Engineer: The target is a peptidyl-prolyl cis-trans isomerase from Phaeodactylibacter, possibly a single domain of it: MKLKYVFAMLLGIALIACNKETDDRPDEEKILDFLAENNLTADRHESGLYYQIQTPGSSERPELTDSVTVRYKGTLLDGHVFDQTPGSSTITFPLRNLIPAWQIGIPLVGKGGEVTLYCPSNLGYGNRAVGTIPAGSVLIFEIDLVDFN

The starting binder is a nanobody: QVQLVESGGGLVQTGDSLRLSCAASGRTFSGYNVGWFRQAPGKERELVAAISWDGGSTYYADFAKGRFTISRDNAKNMLYLRMSSLKPEDTAVYYCAATPAIAEKFDAEWFPYWGQGTQVTVSS

Predicted starting complex, target first:
């Protein structure tokens, strides 16, 4: 290697330190770096969704035509909470109305299941800013599937 | 969670105009699709108008088209319903409601967050 990794990254950024304010890594790289930095593991779905099942729940899985009853917490990679059900409250949605990450990720578990989704922006809001979520954000959802249908 | 408080209801006469307001707290409205519903005595709650989180899509019930205008001001965290040419059949409790933007489509039946309502009474 011509450059020392030393993480000094010396020549690649010599004149201008890597501008951390502009993070142009692909979303998948951001997810993988986040998992490594936090000693977490996750599986990759063919869609590009990363997920970790904490509790698989019952054997039956929701279908797109079902309504799903959940508790959830949504965070950005920096830990900012952008949405959350309060306390033990639940909320019910038709699965077909939800963002792609949820349509893919919730059926990975059954009733009583718990899953964490690490969502590249194209499975979330893409380049749209939403509430306190910047455009192009990777999203993390911790979801308890309480019931469906 | 988002909390919603309606205001601007009251007693008006047929043909009058009225503007309802809904203030959000706890969360910003910019992360929510929002709408106005109404419920007359003895009737089921019905959607009046809805507007997407970015203001890009609106929906109006048939009875509201041409008379009511929904709008949002995300900077002020406010939702509005301007009602004109009011009729006695518009008499109802009007509710502000919201659903998180994780629901990219929104149907009348799938709003989880509701205000307490504001009464609108239209006299002959």
């Amino acid at each position: 290697m011509k450059l020392k990794y030393v993480f000094a990254m010396l020549l690649g950024i010599a004149l201008i330190a890597c501008n951390k304010e502009t993070d142009d890594r692909p979303d998948e790289e951001k997810i993988l770096d986040f998992l490594a930095e936090n000693n977490l593991t996750a599986d990759r779905h063919e869609s590009g969704l990363y997920y970790q099942i904490q509790t698989p729940g019952s054997s039956e899985r929701p279908e797109l035509t079902d309504s799903v009853t959940v508790r959830y917490k949504g965070t950005l990679l920096d830990g900012h909470v952008f949405d959350q059900t309060p306390g033990s409250s639940t909320i019910t949605f038709p699965l077909r109305n939800l963002i792609p990450a949820w349509q893919i990720g919730i059926p990975l578990v059954g009733k009583g299941g718990e899953v964490t989704l690490y969502c590249p922006s194209n499975l979330g809001y893409g380049n749209r800013a939403v509430g306190t979520i910047p455009a192009g954000s990777v999203l993390i959802f911790e979801i308890d599937l309480v019931d469906f249908n | 969670q988002v909390q919603l408080v309606e205001s601007g209801g009251g007693l008006v006469q047929t043909g009058d105009s009225l503007r309802l307001s809904c203030a959000a707290s706890g969360r910003t409205f910019s992360g929510y699709n929002v709408g106005w519903f109404r419920q007359a005595p003895g009737k089921e709650r019905e959607l009046v108008a809805a507007i997407s989180w970015d203001g890009g899509s609106t929906y109006y019930a048939d009875f509201a088209k041409g008379r009511f205008t929904i709008s949002r001001d995300n900077a002020k965290n406010m939702l509005y319903l301007r009602m004109s040419s009011l009729k006695p059949e518009d008499t109802a409790v009007y509710y502000c409601a919201a659903t998180p933007a994780i629901a990219e489509k929104f149907d009348a039946e799938w709003f989880p967050y509701w205000g307490q309502g504001t009464q609108v009474t239209v006299s002959s």

Where does it sit?

Analyst: Its CDR3 loop reaches a hydrophobic pocket lined by the target's Tyr72, Phe93, Trp102 and Phe141, and runs along target residues 91 to 99. CDR1 and CDR2 meet the target's 128 to 131 loop. Numbering is sequential along each chain, with no antibody scheme. All structures and outcomes here are computed, not measured.

Engineer: The first step is S30H, in CDR1. The binder's Ser30 shares a backbone hydrogen bond with target Gly131. Is the binder worse after this edit?

Analyst: Yes, it is predicted to bind worse. His30 rests against Gly131, but the hydrogen bond disappears, perhaps because the larger side chain holds the backbones apart.

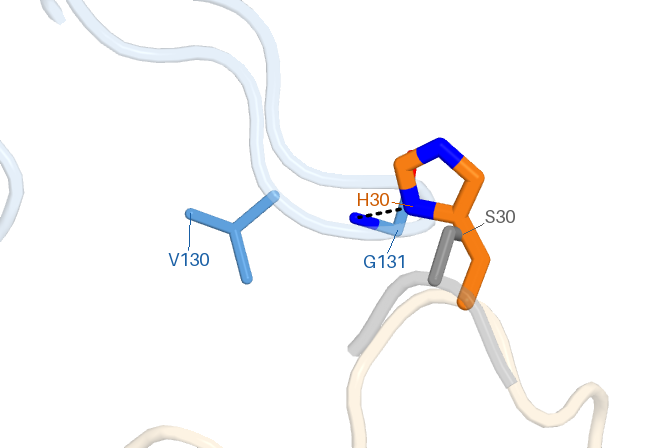
S30H beside target Val130 and Gly131, with the old side chain gray, the new one orange and the target's residues blue. In every panel, a dashed line is a polar contact in that particular model; the text counts only contacts that most of the models share.

Engineer: Next is W53Y+I102F+K105I. The binder's Trp53 covers target residues 128 to 130, its Ile102 occupies the pocket, and its Lys105 contacts target Asn97. Would this raise or lower predicted binding?

Analyst: Raise it, most likely, so this becomes the baseline, the best design so far. Phe102 keeps the backbone hydrogen bonds to target Ile99 and Tyr125 and adds packing against both and Leu98, though it leaves Phe141. Ile105 trades a backbone bond to Asn97 for packing on target Pro94, and Tyr53 touches only Val130. A ring plausibly fills the pocket better, but the edits share the credit.

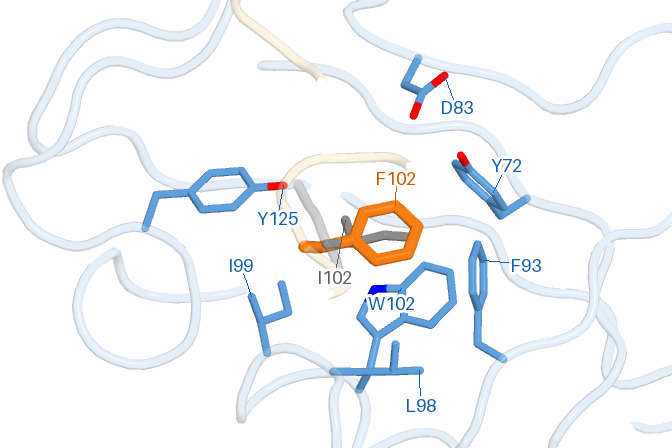
I102F among target Tyr72, Phe93, Leu98, Ile99, Trp102 and Tyr125.

Engineer: The binder's Trp110, in CDR3, lies across target Ser67, Thr92, Phe93 and Pro94. Could W110D boost binding?

Analyst: No, the prediction drops sharply. Asp110 hydrogen-bonds to target Asn97 but abandons that patch, and the binder's Ile105 loses its packing. A small, charged group is probably poor cover for this largely nonpolar surface.

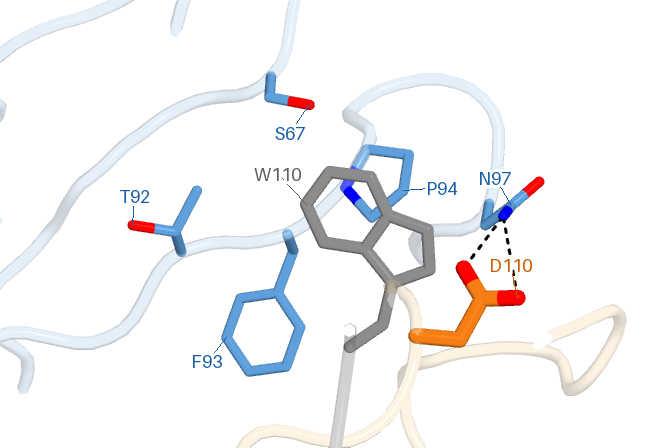
W110D with target Ser67, Thr92, Phe93, Pro94 and Asn97.

Engineer: S30T+P100R+W110V changes the binder's Ser30 and Trp110, plus its Pro100, which rests on target Phe93. Is it stronger than the baseline?

Analyst: No, it is predicted to be far weaker, with no reliable placement on the target. Losing the broad ring or the proline's rigidity could matter, but there are no dependable contacts to judge by.

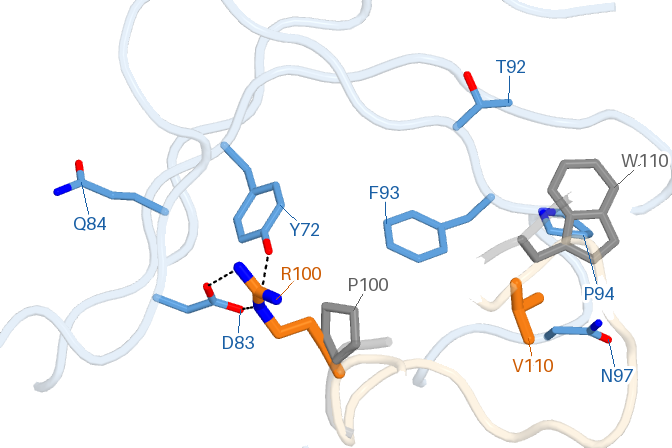
W110V and P100R near target Tyr72, Asp83, Phe93 and Pro94.

Engineer: In A101G+F102I+W110Q, the binder's Ala101 starts against target Tyr125, its Phe102 in the pocket and its Trp110 over Pro94. Would one anticipate weaker binding?

Analyst: Yes, much weaker binding is anticipated, and the modelled position is uncertain. Removing two aromatic rings while adding a flexible glycine may leave CDR3 poorly anchored.

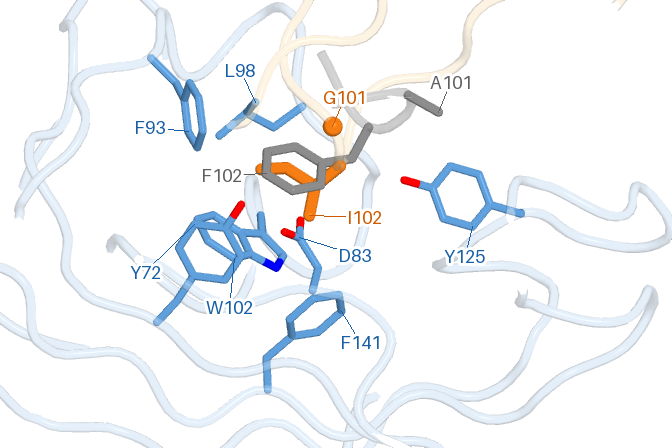
F102I and A101G with target Tyr72, Phe93, Trp102, Tyr125 and Phe141.

Engineer: Now G31Y+T99S+P100A. The binder's Gly31 grazes target Val130 and Gly131, while its Thr99 brushes Phe93 and its Pro100 packs there. Does this bind worse?

Analyst: Yes, far worse in the prediction, which settles on no trustworthy arrangement. Tyrosine might crowd the target loop, or the smaller residues might loosen CDR3. These possibilities cannot be separated.

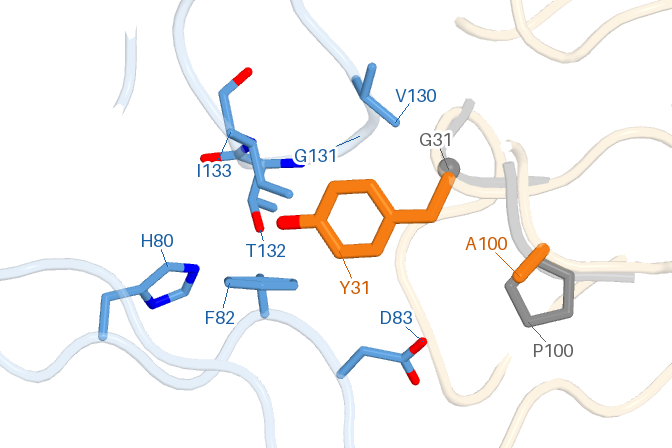
G31Y and P100A, laid onto the baseline's pose, near target Phe82, Asp83, Val130 and Gly131.

Engineer: G31S+Y53I+A103I alters the binder's lightly touching Gly31, its Tyr53 on target Val130 and its Ala103 on Phe93. Which way does binding move?

Analyst: Down, and steeply, according to the prediction. The binder finds no convincing seat. Isoleucine may be too bulky at 103, though either other edit could be responsible.

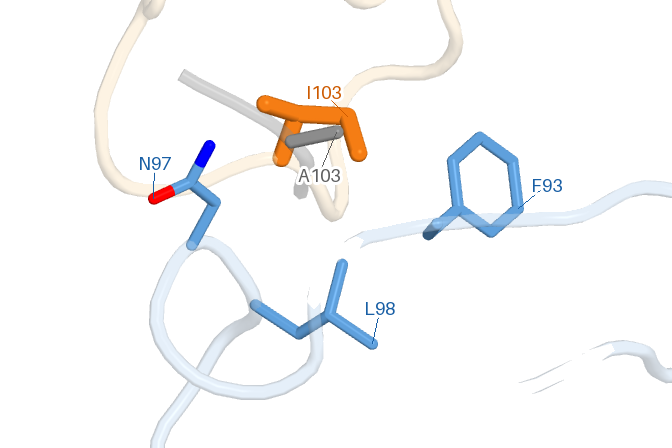
A103I beside target Phe93, Asn97 and Leu98.

Engineer: The binder's Phe106 has no consistent contact with the target. Could F106I improve binding?

Analyst: No, it is predicted to weaken binding greatly. Ile106 reaches target Asn97, but the neighbouring Ile105 loses both Pro94 and Asn97. That suggests Phe106 supports the shape of CDR3.

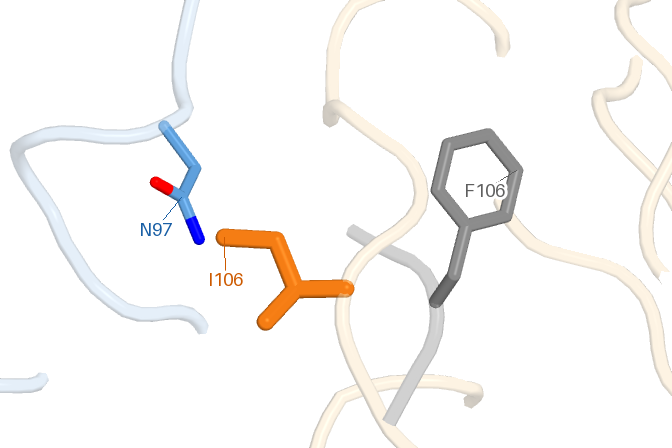
F106I beside target Asn97.

Engineer: Take Y32W+Y53V+P112I. The binder's Tyr32 skims target Asp83, its Tyr53 meets Val130, and its Pro112 lies on Ile91. Is this variant stronger?

Analyst: No, the modelled binding is much weaker, and where it docks is unclear. Replacing proline could alter the base of CDR3, but no contacts establish a cause.

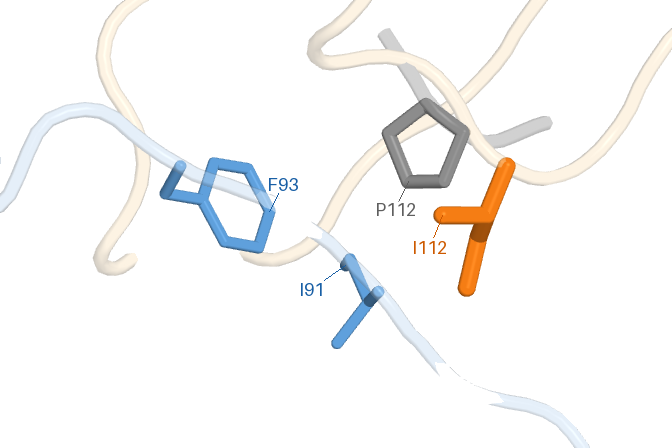
P112I with target Ile91 and Phe93.

Engineer: Y53W+A101S+F102I restores two starting residues and changes the binder's Ala101, next to target Tyr125. At present Tyr53 touches target Val130 and Phe102 fills the pocket. Should we expect weaker binding?

Analyst: Yes, far weaker binding is expected. Trp53 regains target Arg128 and Ala129, and Ser101 hydrogen-bonds to Tyr125. However, the binder's Ile102 stops packing on target Leu98, Ile99 and Tyr125, despite reaching Phe141. Gains at the rim apparently cannot offset a poorer pocket fit.

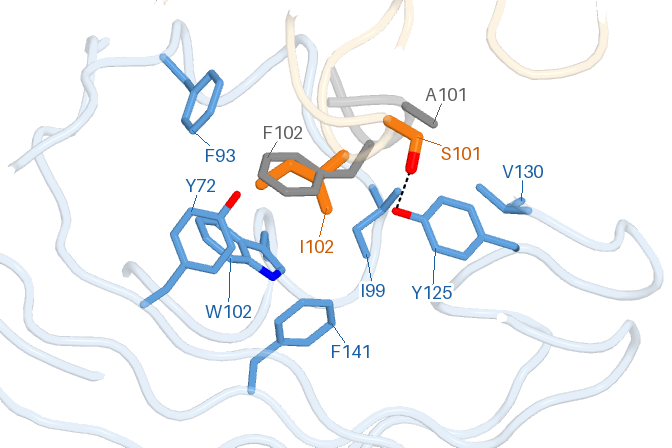
F102I and A101S among target Tyr72, Phe93, Ile99, Trp102, Tyr125 and Phe141.

Engineer: Then S30G+G31L+W110F. The binder's Ser30 bonds to target Gly131, its Gly31 hardly reaches that loop, and its Trp110 spans Ser67 and residues 92 to 94. Is the result a worse binder?

Analyst: No, it is predicted to bind better and becomes the baseline. Gly30 keeps the backbone bond, Leu31 nestles against target Phe82, Val130, Gly131 and Ile133, and the binder's Tyr32 gains a hydrogen bond to Asp83. Phe110 gives up only Ser67. Leucine filling a vacant hydrophobic niche is a plausible explanation, though it is not tested alone.

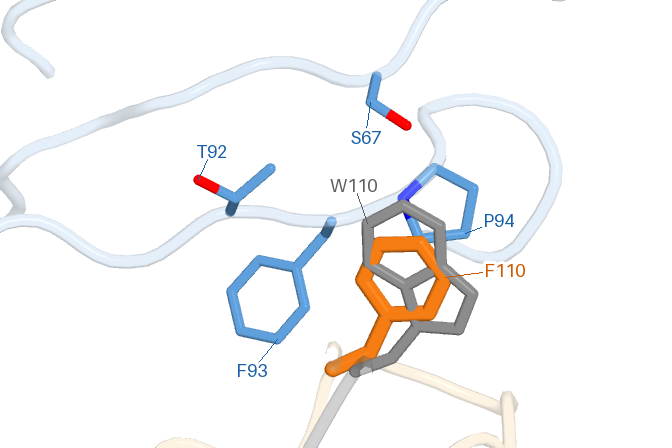
W110F with target Ser67, Thr92, Phe93 and Pro94.

Engineer: G30Q+L31M+Y53T replaces the binder's Gly30 at target Gly131, its Leu31 in that niche and its Tyr53 on Val130. Would binding rise or fall?

Analyst: Fall, in the prediction. Met31 and Thr53 keep the same partners, but Gln30 loses the backbone bond, as histidine does, again suggesting limited room. The binder's Tyr32 also loses its bond to target Asp83, and CDR3 sheds some contact with Pro94 and Asn97.

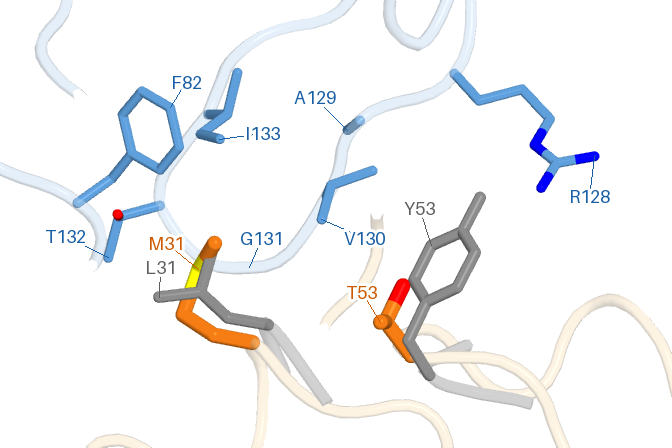
L31M and Y53T near target Phe82, Val130, Gly131 and Ile133.

Engineer: Consider Y32F+E104K+F110I. The binder's Tyr32 bonds to target Asp83, its Glu104 to Asn97, and its Phe110 covers residues 92 to 94. Could this boost binding?

Analyst: No, a large loss is predicted. Phe32 lacks the hydroxyl and no longer holds Asp83. Lys104 keeps only part of the hydrogen bonding to Asn97, and its positive charge may clash with target Arg128. Ile110 exchanges Thr92 for Asn97. Any of these could contribute.

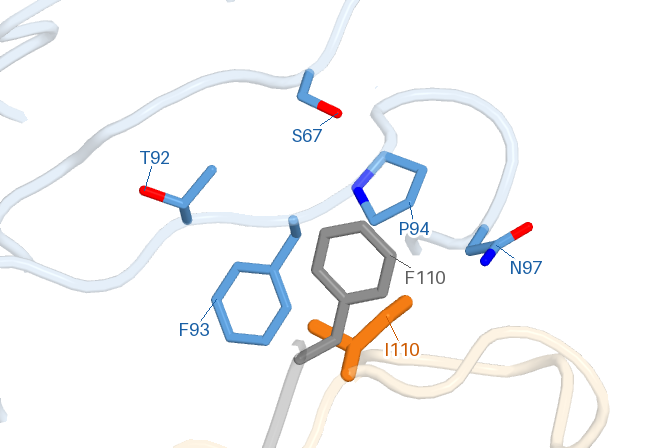
F110I with target Ser67, Thr92, Phe93, Pro94 and Asn97.

Engineer: L31G+Y53W+F102V changes the binder's Leu31 in the niche, its Tyr53 on target Val130 and its Phe102 in the pocket. Is that a stronger binder?

Analyst: No, it is computed to be far weaker, and the binder shifts position. Gly31 vacates the niche, and Val102 keeps its backbone bonds but packs only on target Phe93, Trp102 and Phe141. Trp53 adds Arg128, which seems little compensation for two underfilled hollows.

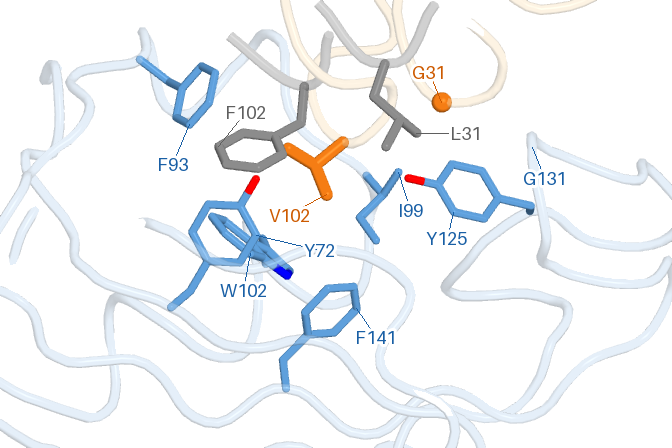
F102V and L31G with target Tyr72, Phe93, Trp102, Tyr125, Gly131 and Phe141.

Engineer: Y53W+F102V+F110W keeps Leu31, replacing the same Tyr53 and Phe102 along with the binder's Phe110 over target Pro94. Would one anticipate less binding?

Analyst: Yes, far less is anticipated. Both tryptophans regain their starting contacts, yet Val102 again misses target Tyr72 and Leu98. The underfilled pocket is the likeliest cause.

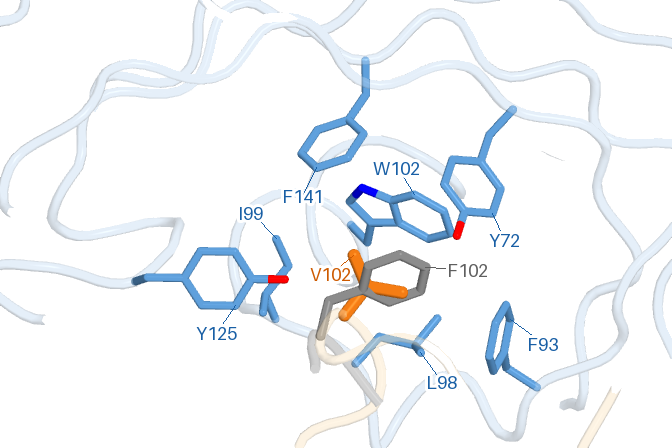
F102V among target Tyr72, Phe93, Leu98, Ile99, Trp102, Tyr125 and Phe141.

Engineer: F106I returns on the current baseline, where the binder's Phe106 still has no lasting target contact. Is binding worse?

Analyst: Yes, much worse in the model. Ile106 makes no stable contact either, but the binder's Ile105 again lets go of target Pro94 and Asn97, and Glu104 loses a hydrogen bond. The repetition supports an indirect role in shaping the loop.

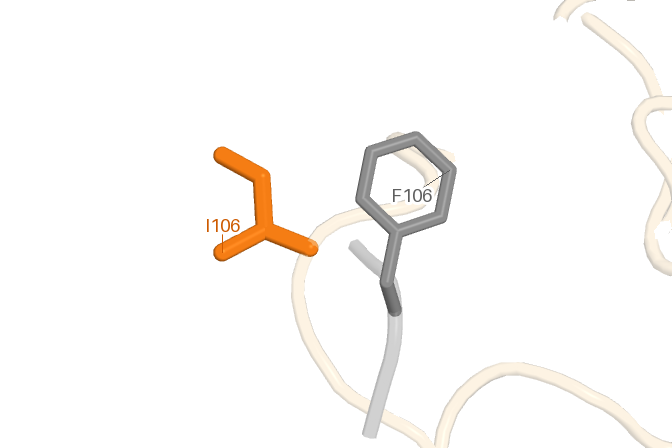
F106I, with the old binder laid onto the new pose and no target residue near enough to draw.

Engineer: The binder's Thr99 only brushes target Phe93. Would T99I raise or lower binding?

Analyst: The prediction goes up, making this the baseline. The binder's Ile99 now packs against Phe93, and its Phe102 also reaches target Phe141. Isoleucine keeps threonine's branching while replacing the hydroxyl with hydrocarbon, which probably suits the aromatic surface.

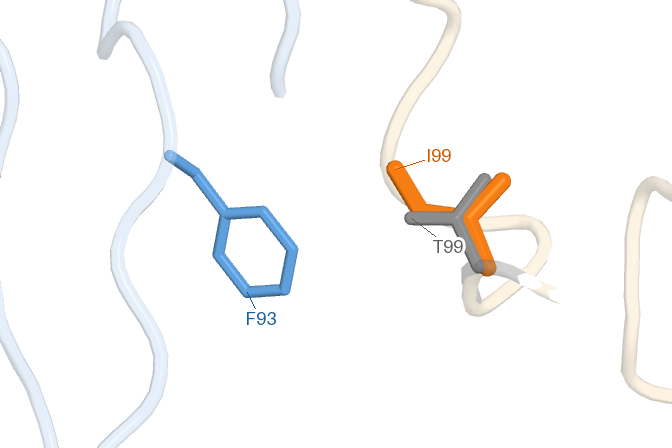
T99I beside target Phe93.

Engineer: L31I+F102L+F110L alters the binder's Leu31 in the niche, its Phe102 in the pocket and its Phe110 on target residues 92 to 94. Could that improve binding?

Analyst: No, predicted binding falls a long way. Ile31 touches only target Asp83 and Val130, Leu102 loses target Leu98, Ile99 and Phe141, and Leu110 retains just Pro94. All remain hydrophobic, so size and shape appear to matter too.

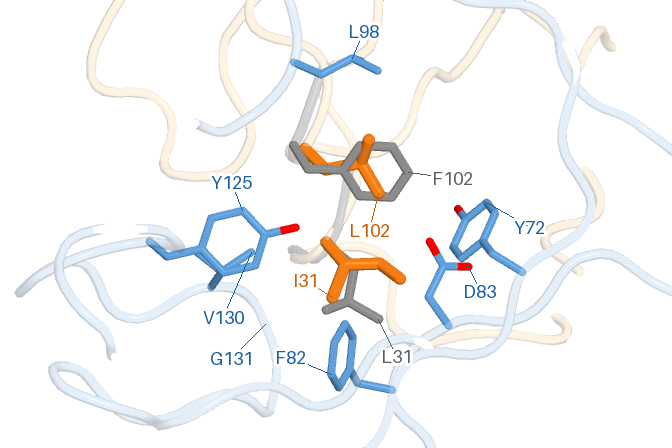
F102L and L31I near target Tyr72, Phe82, Leu98, Tyr125 and Val130.

Engineer: Which design is best overall?

Analyst: The one carrying S30G+G31L+W53Y+T99I+I102F+K105I+W110F. It is predicted to bind far better than the start, with a confidently modelled interface: QVQLVESGGGLVQTGDSLRLSCAASGRTFGLYNVGWFRQAPGKERELVAAISYDGGSTYYADFAKGRFTISRDNAKNMLYLRMSSLKPEDTAVYYCAAIPAFAEIFDAEFFPYWGQGTQVTVSS

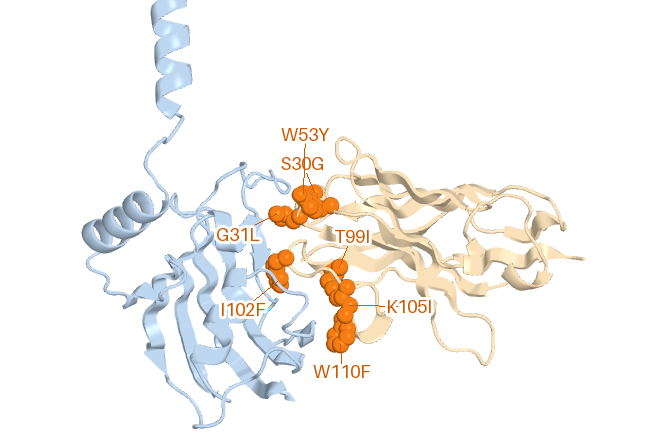
The final complex, with the target pale blue, the binder pale orange and side chains that differ from the start as orange spheres.

Engineer: What does this target want from a binder?

Analyst: The predictions favor phenylalanine at binder position 102, filling the aromatic pocket while its backbone bonds to target Ile99 and Tyr125. Around target Phe93 and Pro94, they favor isoleucine at 99 and 105 and an aromatic ring at 110, with Phe106 apparently bracing the loop. In CDR1 they favor glycine or serine at 30, preserving the bond to target Gly131, and leucine at 31 for the niche beside Phe82. The binder's Tyr32 and Glu104 provide polar partners for target Asp83, Asn97 and Arg128.

They disfavor bulk at 30, aspartate at 110, isoleucine at 106, and aliphatic replacements for the rings at 102 and 110. Only S30H, W110D, F106I and T99I are tested singly, so the other preferences are inferred from combinations.